# Designing a nanobody against corrinoid adenosyltransferase

The target is corrinoid adenosyltransferase from Verrucomicrobiota.

Target sequence: MSISTRRGDEGMTDLMFGRRVPKTHPRMATLGAVDELNAALGVVRAGEVPEELREWVDGVQSRLVGLMGVIATHEEDHAKYQEKGYQGITGEDVSWLDDLVQELEQERRNRFRGWSRPGKAGALSGVQLDVARTIGRRAELCSWSVEDEALSVARQFLNRLSDVLWLLAREGEKQG

Starting nanobody, numbered sequentially: EVQLVESGGGLVQAGGSLRLSCVASGITVRNAFLAWYRQPPGNERDWVATILGSSTAVADSVKGRFTVSRDNAKNTLYLQMNSLEPEDTATYYCWDILRGIWGQGTLVTVSS

Backbone model:
Amino acid sequence: MSISTRRGDEGMTDLMFGRRVPKTHPRMATLGAVDELNAALGVVRAGEVPEELREWVDGVQSRLVGLMGVIATHEEDHAKYQEKGYQGITGEDVSWLDDLVQELEQERRNRFRGWSRPGKAGALSGVQLDVARTIGRRAELCSWSVEDEALSVARQFLNRLSDVLWLLAREGEKQG
Amino acid sequence: EVQLVESGGGLVQAGGSLRLSCVASGITVRNAFLAWYRQPPGNERDWVATILGSSTAVADSVKGRFTVSRDNAKNTLYLQMNSLEPEDTATYYCWDILRGIWGQGTLVTVSS
Repeated sequence: MSISTRRGDEGMTDLMFGRRVPKTHPRMATLGAVDELNAALGVVRAGEVPEELREWVDGVQSRLVGLMGVIATHEEDHAKYQEKGYQGITGEDVSWLDDLVQELEQERRNRFRGWSRPGKAGALSGVQLDVARTIGRRAELCSWSVEDEALSVARQFLNRLSDVLWLLAREGEKQG
Repeated sequence: EVQLVESGGGLVQAGGSLRLSCVASGITVRNAFLAWYRQPPGNERDWVATILGSSTAVADSVKGRFTVSRDNAKNTLYLQMNSLEPEDTATYYCWDILRGIWGQGTLVTVSS
């Protein structure tokens, strides 16, 4: 008798520390969206992109791991998570995004100049980053369904990430 | 089409050690949300360990004896089991939490 049939079919799953929750728990939807975002960023990294763009995408992906850890930790288990010293998401990570926005807008001259249709410039990395942006926006919206103040910085990071991904997409279009 | 394949189980004397492997395909273990579970004979599956990125957790019953790790080059999750006790006898499974995929399991028997 297969465990996957019984356990998966019961509508339950796990958060960190073996904490059982329904598959419909809003943390699971949020984790799924962040996982998809990370995969979409992986597609960008796998392509032919300038090393600097690859490094910025790597920086985002590295921070998403800590963000997922926070989302995957039930509110009753935050003390365990902090005690173990696991990677989280902090104001320094949000500041890193703010610095990147400044770099992309000022040094690279990526500024909002009006509405643009994704794909119009024809650059693959730009299109892929626009896809990642929409996924990141959904992840941020999902995070608001979780009633946990410990996610406040995670939500802030995801919100700022939408602007960063928009700017990275424009930077990717310059490389085409 | 995520697949997880466990191996490394067998018969071991109490106090001994084993290392279980879970080879993944269709996902990259580097950032995956994975767990080890075990099912003692005639009992329900119990959580053993979880890994997400570099963050790990183990059940209190195995703390200090079991560790979880990964080898990204081999796309493999490991469970290192030390100081084994007869109560550790179970079929051990790895599980992709986000995709809901279980492996087929590997049997560990700890003899007194």

All structures and binding outcomes here are computed, not measured.

## The CDR loops at the target surface

Trial 1. What does Ala57Ser + Arg99Gly do to the starting binder, our initial reference?

Result: Predicted affinity falls sharply. In CDR2, Ser57 trades alanine's contact with target Phe17 for hydrogen bonds to target Tyr86. In CDR3, Gly99 gives up a salt bridge to target Asp35. The binder also shifts, and neither edit can be blamed alone.

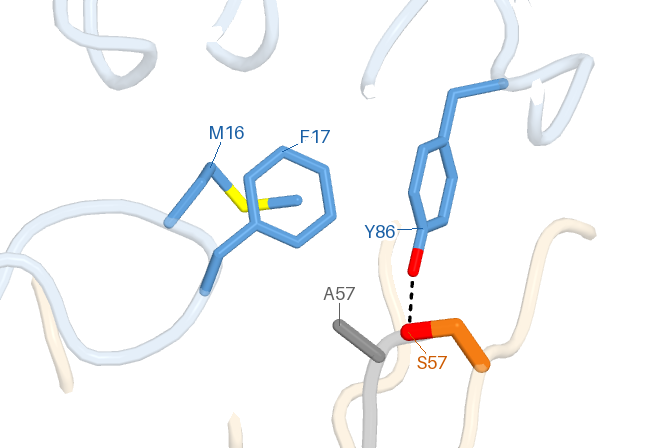
Ala57Ser, with the old side chain gray, the new one orange, and target Met16, Phe17 and Tyr86 blue. Each close-up shows one of several predicted models, with close polar atoms joined by dashes; the text follows the consensus of the predictions, so the two can differ.

Trial 2. How does Phe33Leu + Ile97Thr fare?

Result: The modelled interaction gets weaker. CDR1's Phe33 rests against target Leu15, Met16 and Ala72, whereas leucine only grazes the latter two. In CDR3, Thr97 keeps isoleucine's faint contacts. Losing the ring is a plausible cause, though not isolated.

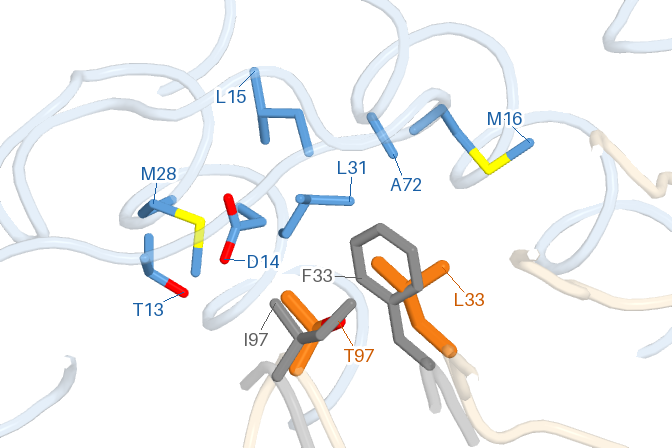
Phe33Leu + Ile97Thr near target Asp14, Leu15, Met16 and Ala72.

Trial 3. What follows from Ser54Val + Gly100Glu?

Result: Predicted affinity rises, and this becomes the reference. Neither original residue steadily touches the target. Now CDR2's Val54 brushes target Tyr86, and CDR3's Glu100 forms a salt bridge with target Lys23. The charge pair is the likelier explanation, but the edits are not separated.

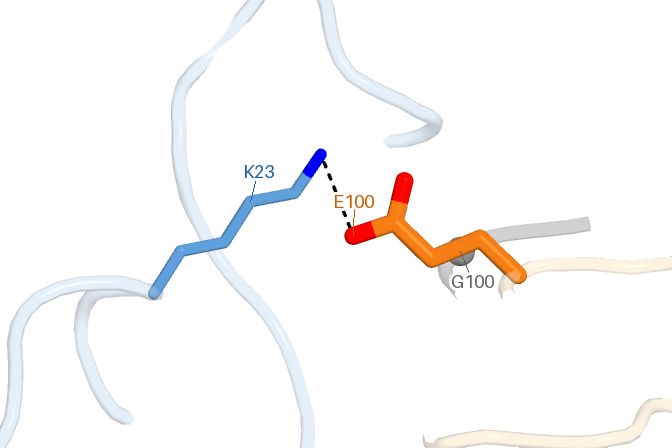
Gly100Glu beside target Lys23.

Trial 4. What does Thr56Ile do in CDR2?

Result: The edit is computed to be favorable and is kept. Isoleucine loses threonine's side-chain hydrogen bond to target Tyr86 but retains the backbone one, so the hydroxyl seems dispensable. Elsewhere, binder Ile97 settles against target Asp14. The local contacts do not explain the gain.

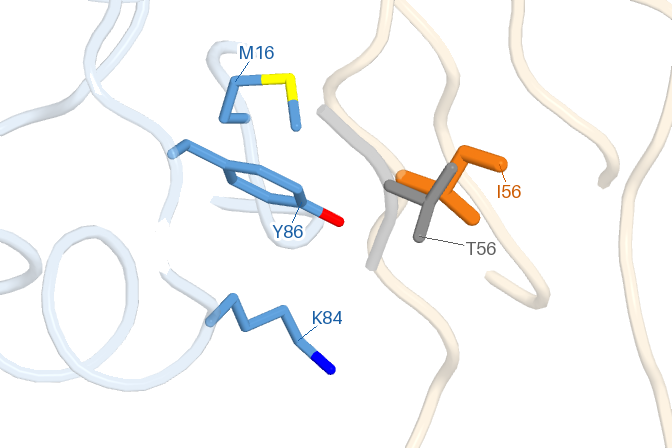
Thr56Ile near target Met16, Lys84 and Tyr86.

Trial 5. How does Leu98Ile, in CDR3, compare with the reference?

Result: Predicted affinity is much lower. Both isomers lie against target Leu31 and Asp35, so the contacts offer no explanation. Branching nearer the backbone may fit this helical surface poorly.

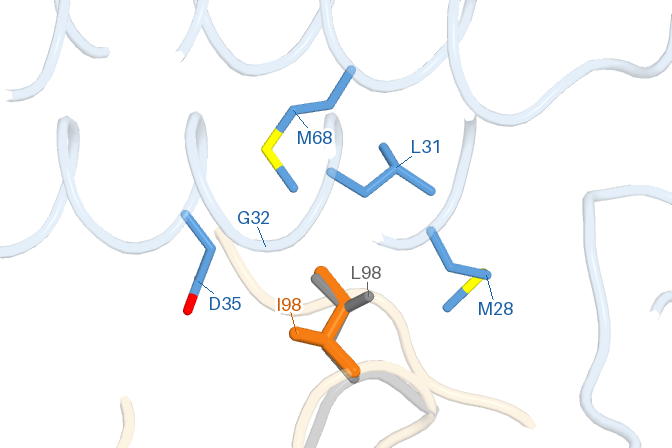
Leu98Ile near target Met28, Leu31 and Asp35.

Trial 6. What happens with Phe33Tyr + Ser55Gly?

Result: The modelled interaction gets far weaker. Tyr33 hydrogen-bonds to the backbone of target Asp14 and Met16 but loses phenylalanine's packing against Leu15 and Met16. CDR2's Gly55 only skims target Met16 and Tyr86, which serine contacts more fully. The new hydrogen bonds apparently cannot offset the looser fit at both sites.

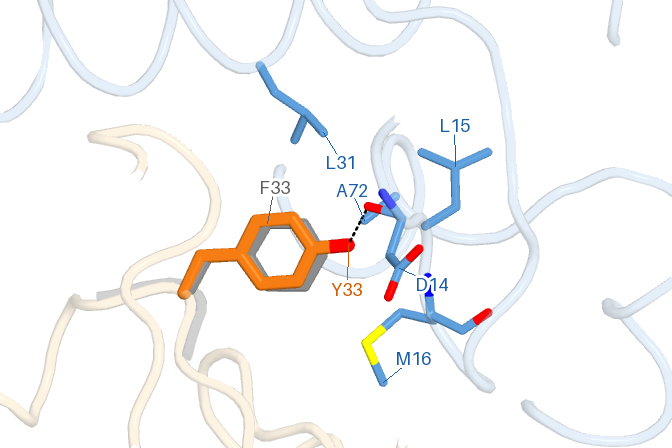
Phe33Tyr near target Asp14, Leu15, Met16 and Ala72.

Trial 7. What is the effect of Ile97Trp?

Result: The variant is far inferior by the score. Isoleucine leans on target Asp14, while tryptophan also bonds to its backbone and reaches target Leu15 and Leu31. However, the binder shifts, and its Asn31, Phe33 and Trp95 lose contacts. The bulky ring probably makes room at their expense.

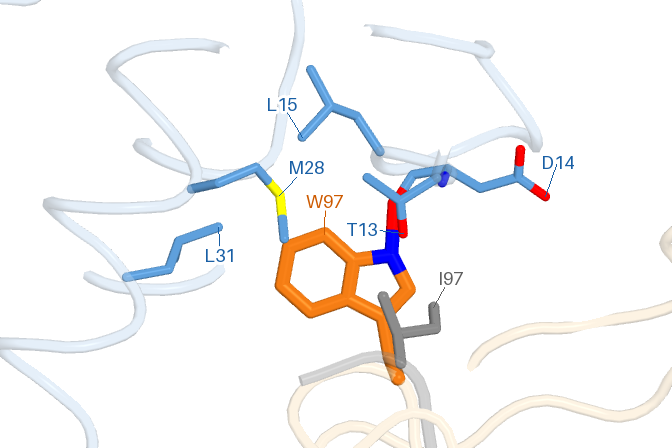
Ile97Trp near target Asp14, Leu15 and Leu31.

## The target's helices and Tyr86 loop

Trial 8. How does Asn31Phe + Ser55Met fare?

Result: Predicted affinity is higher, and both edits enter the reference. CDR1's Phe31 keeps asparagine's contact with target Val65 and adds target Arg45 and Gln61. Met55 extends beyond serine's partners to target Gly69 and Tyr81. Binder Arg30 gains a salt bridge to target Asp58 and a hydrogen bond to Ser62, though it nears the target's like-charged Arg45. Larger nonpolar side chains plausibly cover more surface, but each edit's share is unknown.

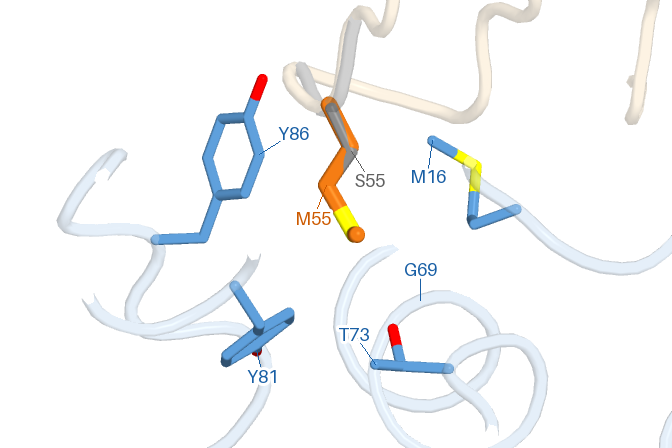
Ser55Met near target Met16, Gly69, Tyr81 and Tyr86.

Trial 9. What does Ile56Pro do?

Result: Predicted affinity falls. Proline preserves the backbone hydrogen bond to target Tyr86 and adds packing there, while binder Phe31 trades its contact with target Arg45 for one with target Asn38. These contacts give no clear cause, though proline's rigidity may strain CDR2.

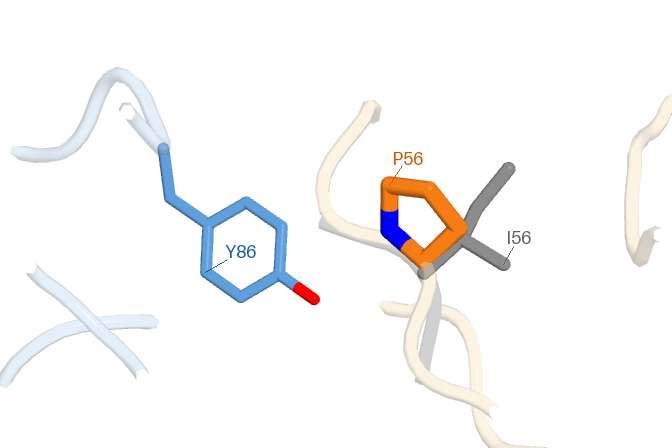
Ile56Pro beside target Tyr86.

Trial 10. What follows from Arg99Ser?

Result: Predicted affinity is about the same, and the reference stays. The salt bridge to target Asp35 disappears, as does binder Phe31's contact with target Arg45, so neither seems essential here. Trial 1's drop may therefore reflect glycine's flexibility or Ala57Ser more than the lost charge.

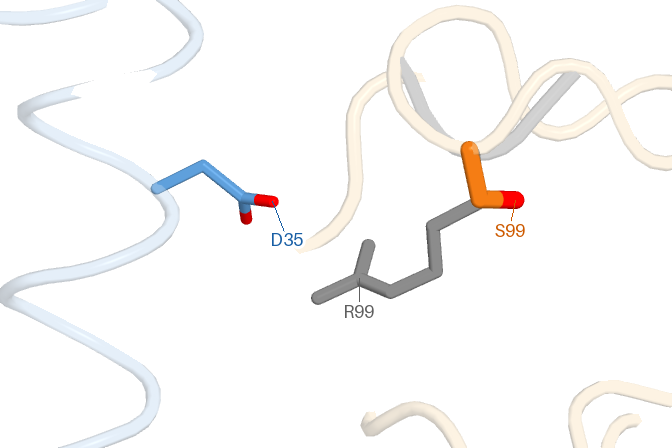
Arg99Ser beside target Asp35.

Trial 11. How does Met55Leu compare?

Result: The modelled interaction is essentially unchanged, and Met55 stays. Leucine keeps methionine's partners and adds target Lys84, while binder Ile56 switches its backbone hydrogen bond from target Tyr86 to Lys84. Either nonpolar side chain seems to suit this patch.

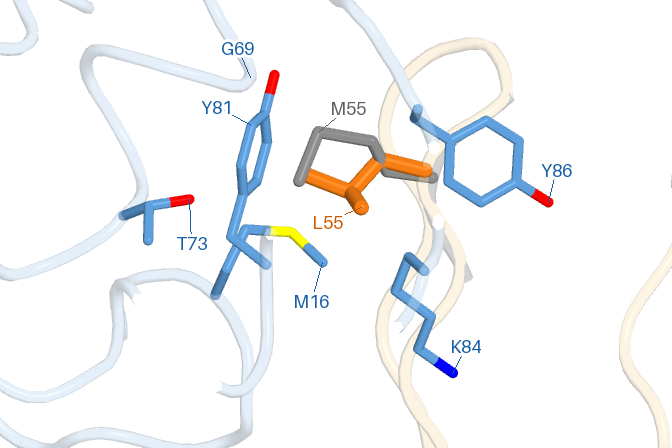
Met55Leu near target Met16, Tyr81, Lys84 and Tyr86.

## The target's Met16 strand and surrounding surface

Trial 12. What happens with Phe33Ser + Ile97Asn?

Result: Predicted affinity falls steeply. Polar side chains replace the ring against target Leu15, Met16 and Ala72 and the isoleucine against target Asp14. The binder cannot be placed reliably, so its new contacts are unknown. Lost nonpolar packing is a reasonable guess.

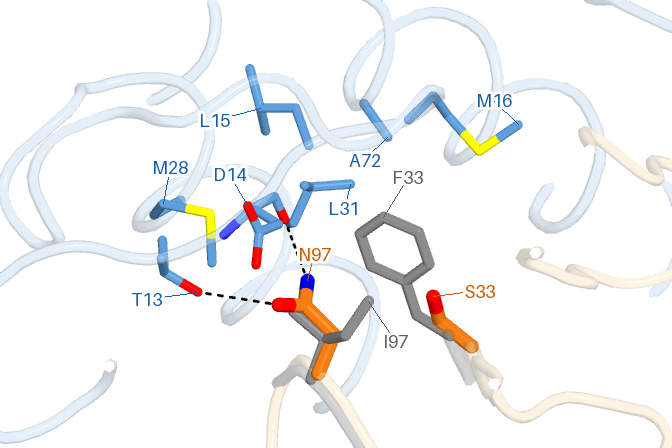
Phe33Ser + Ile97Asn with target Asp14, Leu15, Met16 and Ala72.

Trial 13. What does Leu52Pro do in CDR2?

Result: It is computed to be strongly unfavorable. Leucine spans Val65, Met68 and Gly69 on a target helix, whereas proline touches Gly69 and Met16. Binder Phe33 and Trp95 also lose target Leu15 and Thr13, respectively. Shorter reach and a constrained backbone may both contribute.

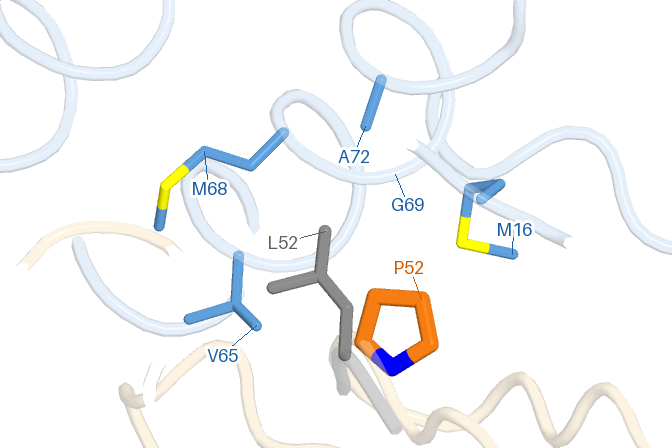
Leu52Pro near target Met16, Val65, Met68 and Gly69.

Trial 14. What about Leu52Met?

Result: Predicted affinity is lower. Of leucine's target partners, methionine retains only Met68. Nonpolar character alone seems insufficient, and leucine's branched shape probably matches the helix better.

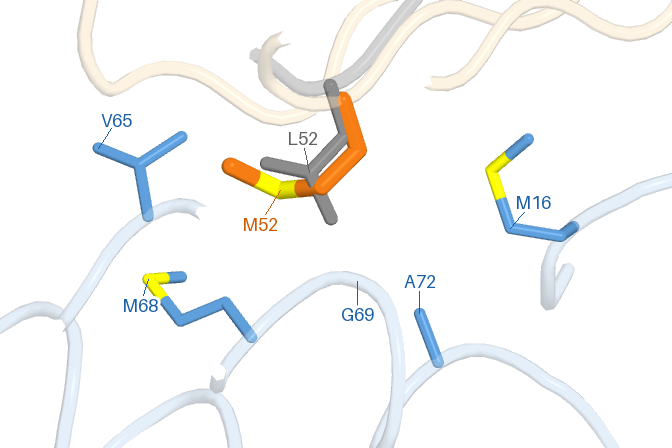
Leu52Met near target Val65, Met68 and Gly69.

Trial 15. How does Phe31His + Leu52Tyr fare?

Result: The modelled interaction gets much weaker. His31 loses phenylalanine's contacts and merely brushes target Asn38. Tyr52 keeps target Val65 and Met68 but loses Gly69. Binder Arg30 also lets go of target Asp58 and Ser62. Either edit could be pulling CDR1 away.

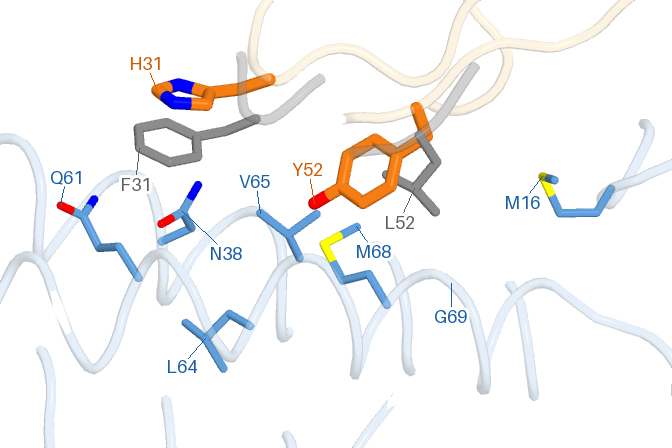
Phe31His + Leu52Tyr near target Asn38, Val65, Met68 and Gly69.

## Charged sites on the target

Trial 16. What is the effect of Ile56Met + Glu100Asp?

Result: Predicted affinity holds roughly steady, and neither edit is kept. Met56 maintains the backbone hydrogen bond to target Tyr86, and Asp100 the salt bridge to target Lys23. Charge appears to matter more than length at binder position 100.

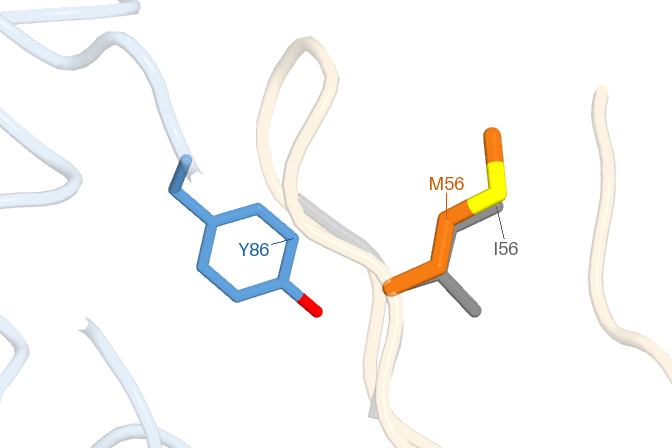
Ile56Met beside target Tyr86.

Trial 17. How does Arg30Glu + Ile97Val compare?

Result: This pair is inferior by the score. Glu30 loses arginine's bonds to target Asp58 and Ser62 and only grazes Val65. The shorter Val97 loosens the contact with target Asp14. Either loss could outweigh removing a like charge near target Arg45.

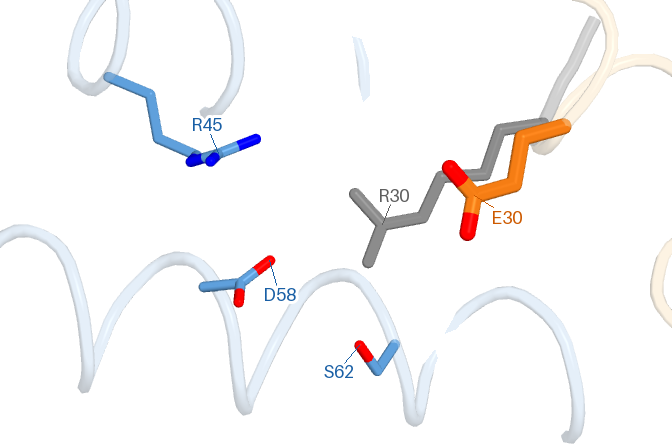
Arg30Glu with target Arg45, Asp58 and Ser62.

Trial 18. What does Thr50Lys do in CDR2?

Result: Predicted affinity falls greatly. Lysine keeps threonine's contact with target Met16 and adds a salt bridge to Asp14. Yet binder Phe33 and Tyr37 lose packing against target Leu15 and Asp14, respectively, suggesting that the long, charged side chain crowds its neighbours.

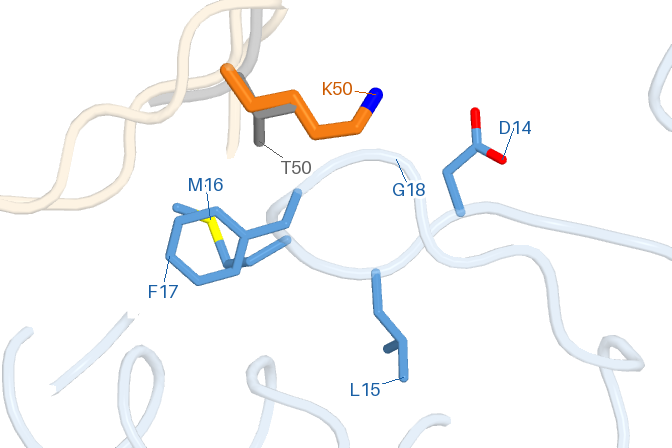
Thr50Lys near target Asp14, Leu15 and Met16.

## The whole interface

The best design carries Asn31Phe + Ser54Val + Ser55Met + Thr56Ile + Gly100Glu. Its predicted affinity is far higher than the starting binder's, and its interface is modelled with confidence.

Final sequence: EVQLVESGGGLVQAGGSLRLSCVASGITVRFAFLAWYRQPPGNERDWVATILGVMIAVADSVKGRFTVSRDNAKNTLYLQMNSLEPEDTATYYCWDILREIWGQGTLVTVSS

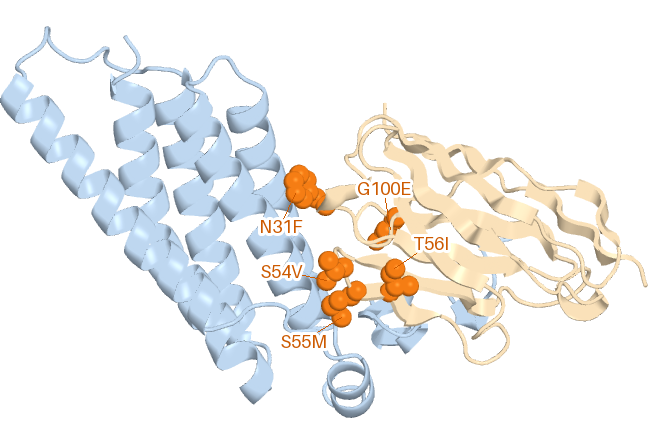
The final complex, with the target pale blue, the binder pale orange, and side chains that differ from the start as orange spheres.

The predictions favor a closely fitted nonpolar centre: binder Phe33 against target Leu15, Met16 and Ala72, binder Leu52 against target Val65, Met68 and Gly69, and binder Leu98 against target Leu31 and Asp35. Along the target's Asp14 strand, they favor keeping the binder's moderately sized Thr50 and Ile97.

Around that centre, largely on evidence from paired edits, they favor a binder with phenylalanine at 31, methionine or leucine at 55, arginine at 30 facing target Asp58, and an acidic residue at 100 facing target Lys23. Binder position 56 bonds through its backbone and accepts isoleucine or methionine, while Arg99 can give way to serine.

The predictions argue against proline at binder positions 52 and 56, lysine at 50, tryptophan at 97, and even conservative replacements of Leu52 or Leu98. Every variant lacking Phe33 also has lower predicted affinity, though each carries a second edit. A new hydrogen bond or salt bridge is not expected to help when it costs the central packing.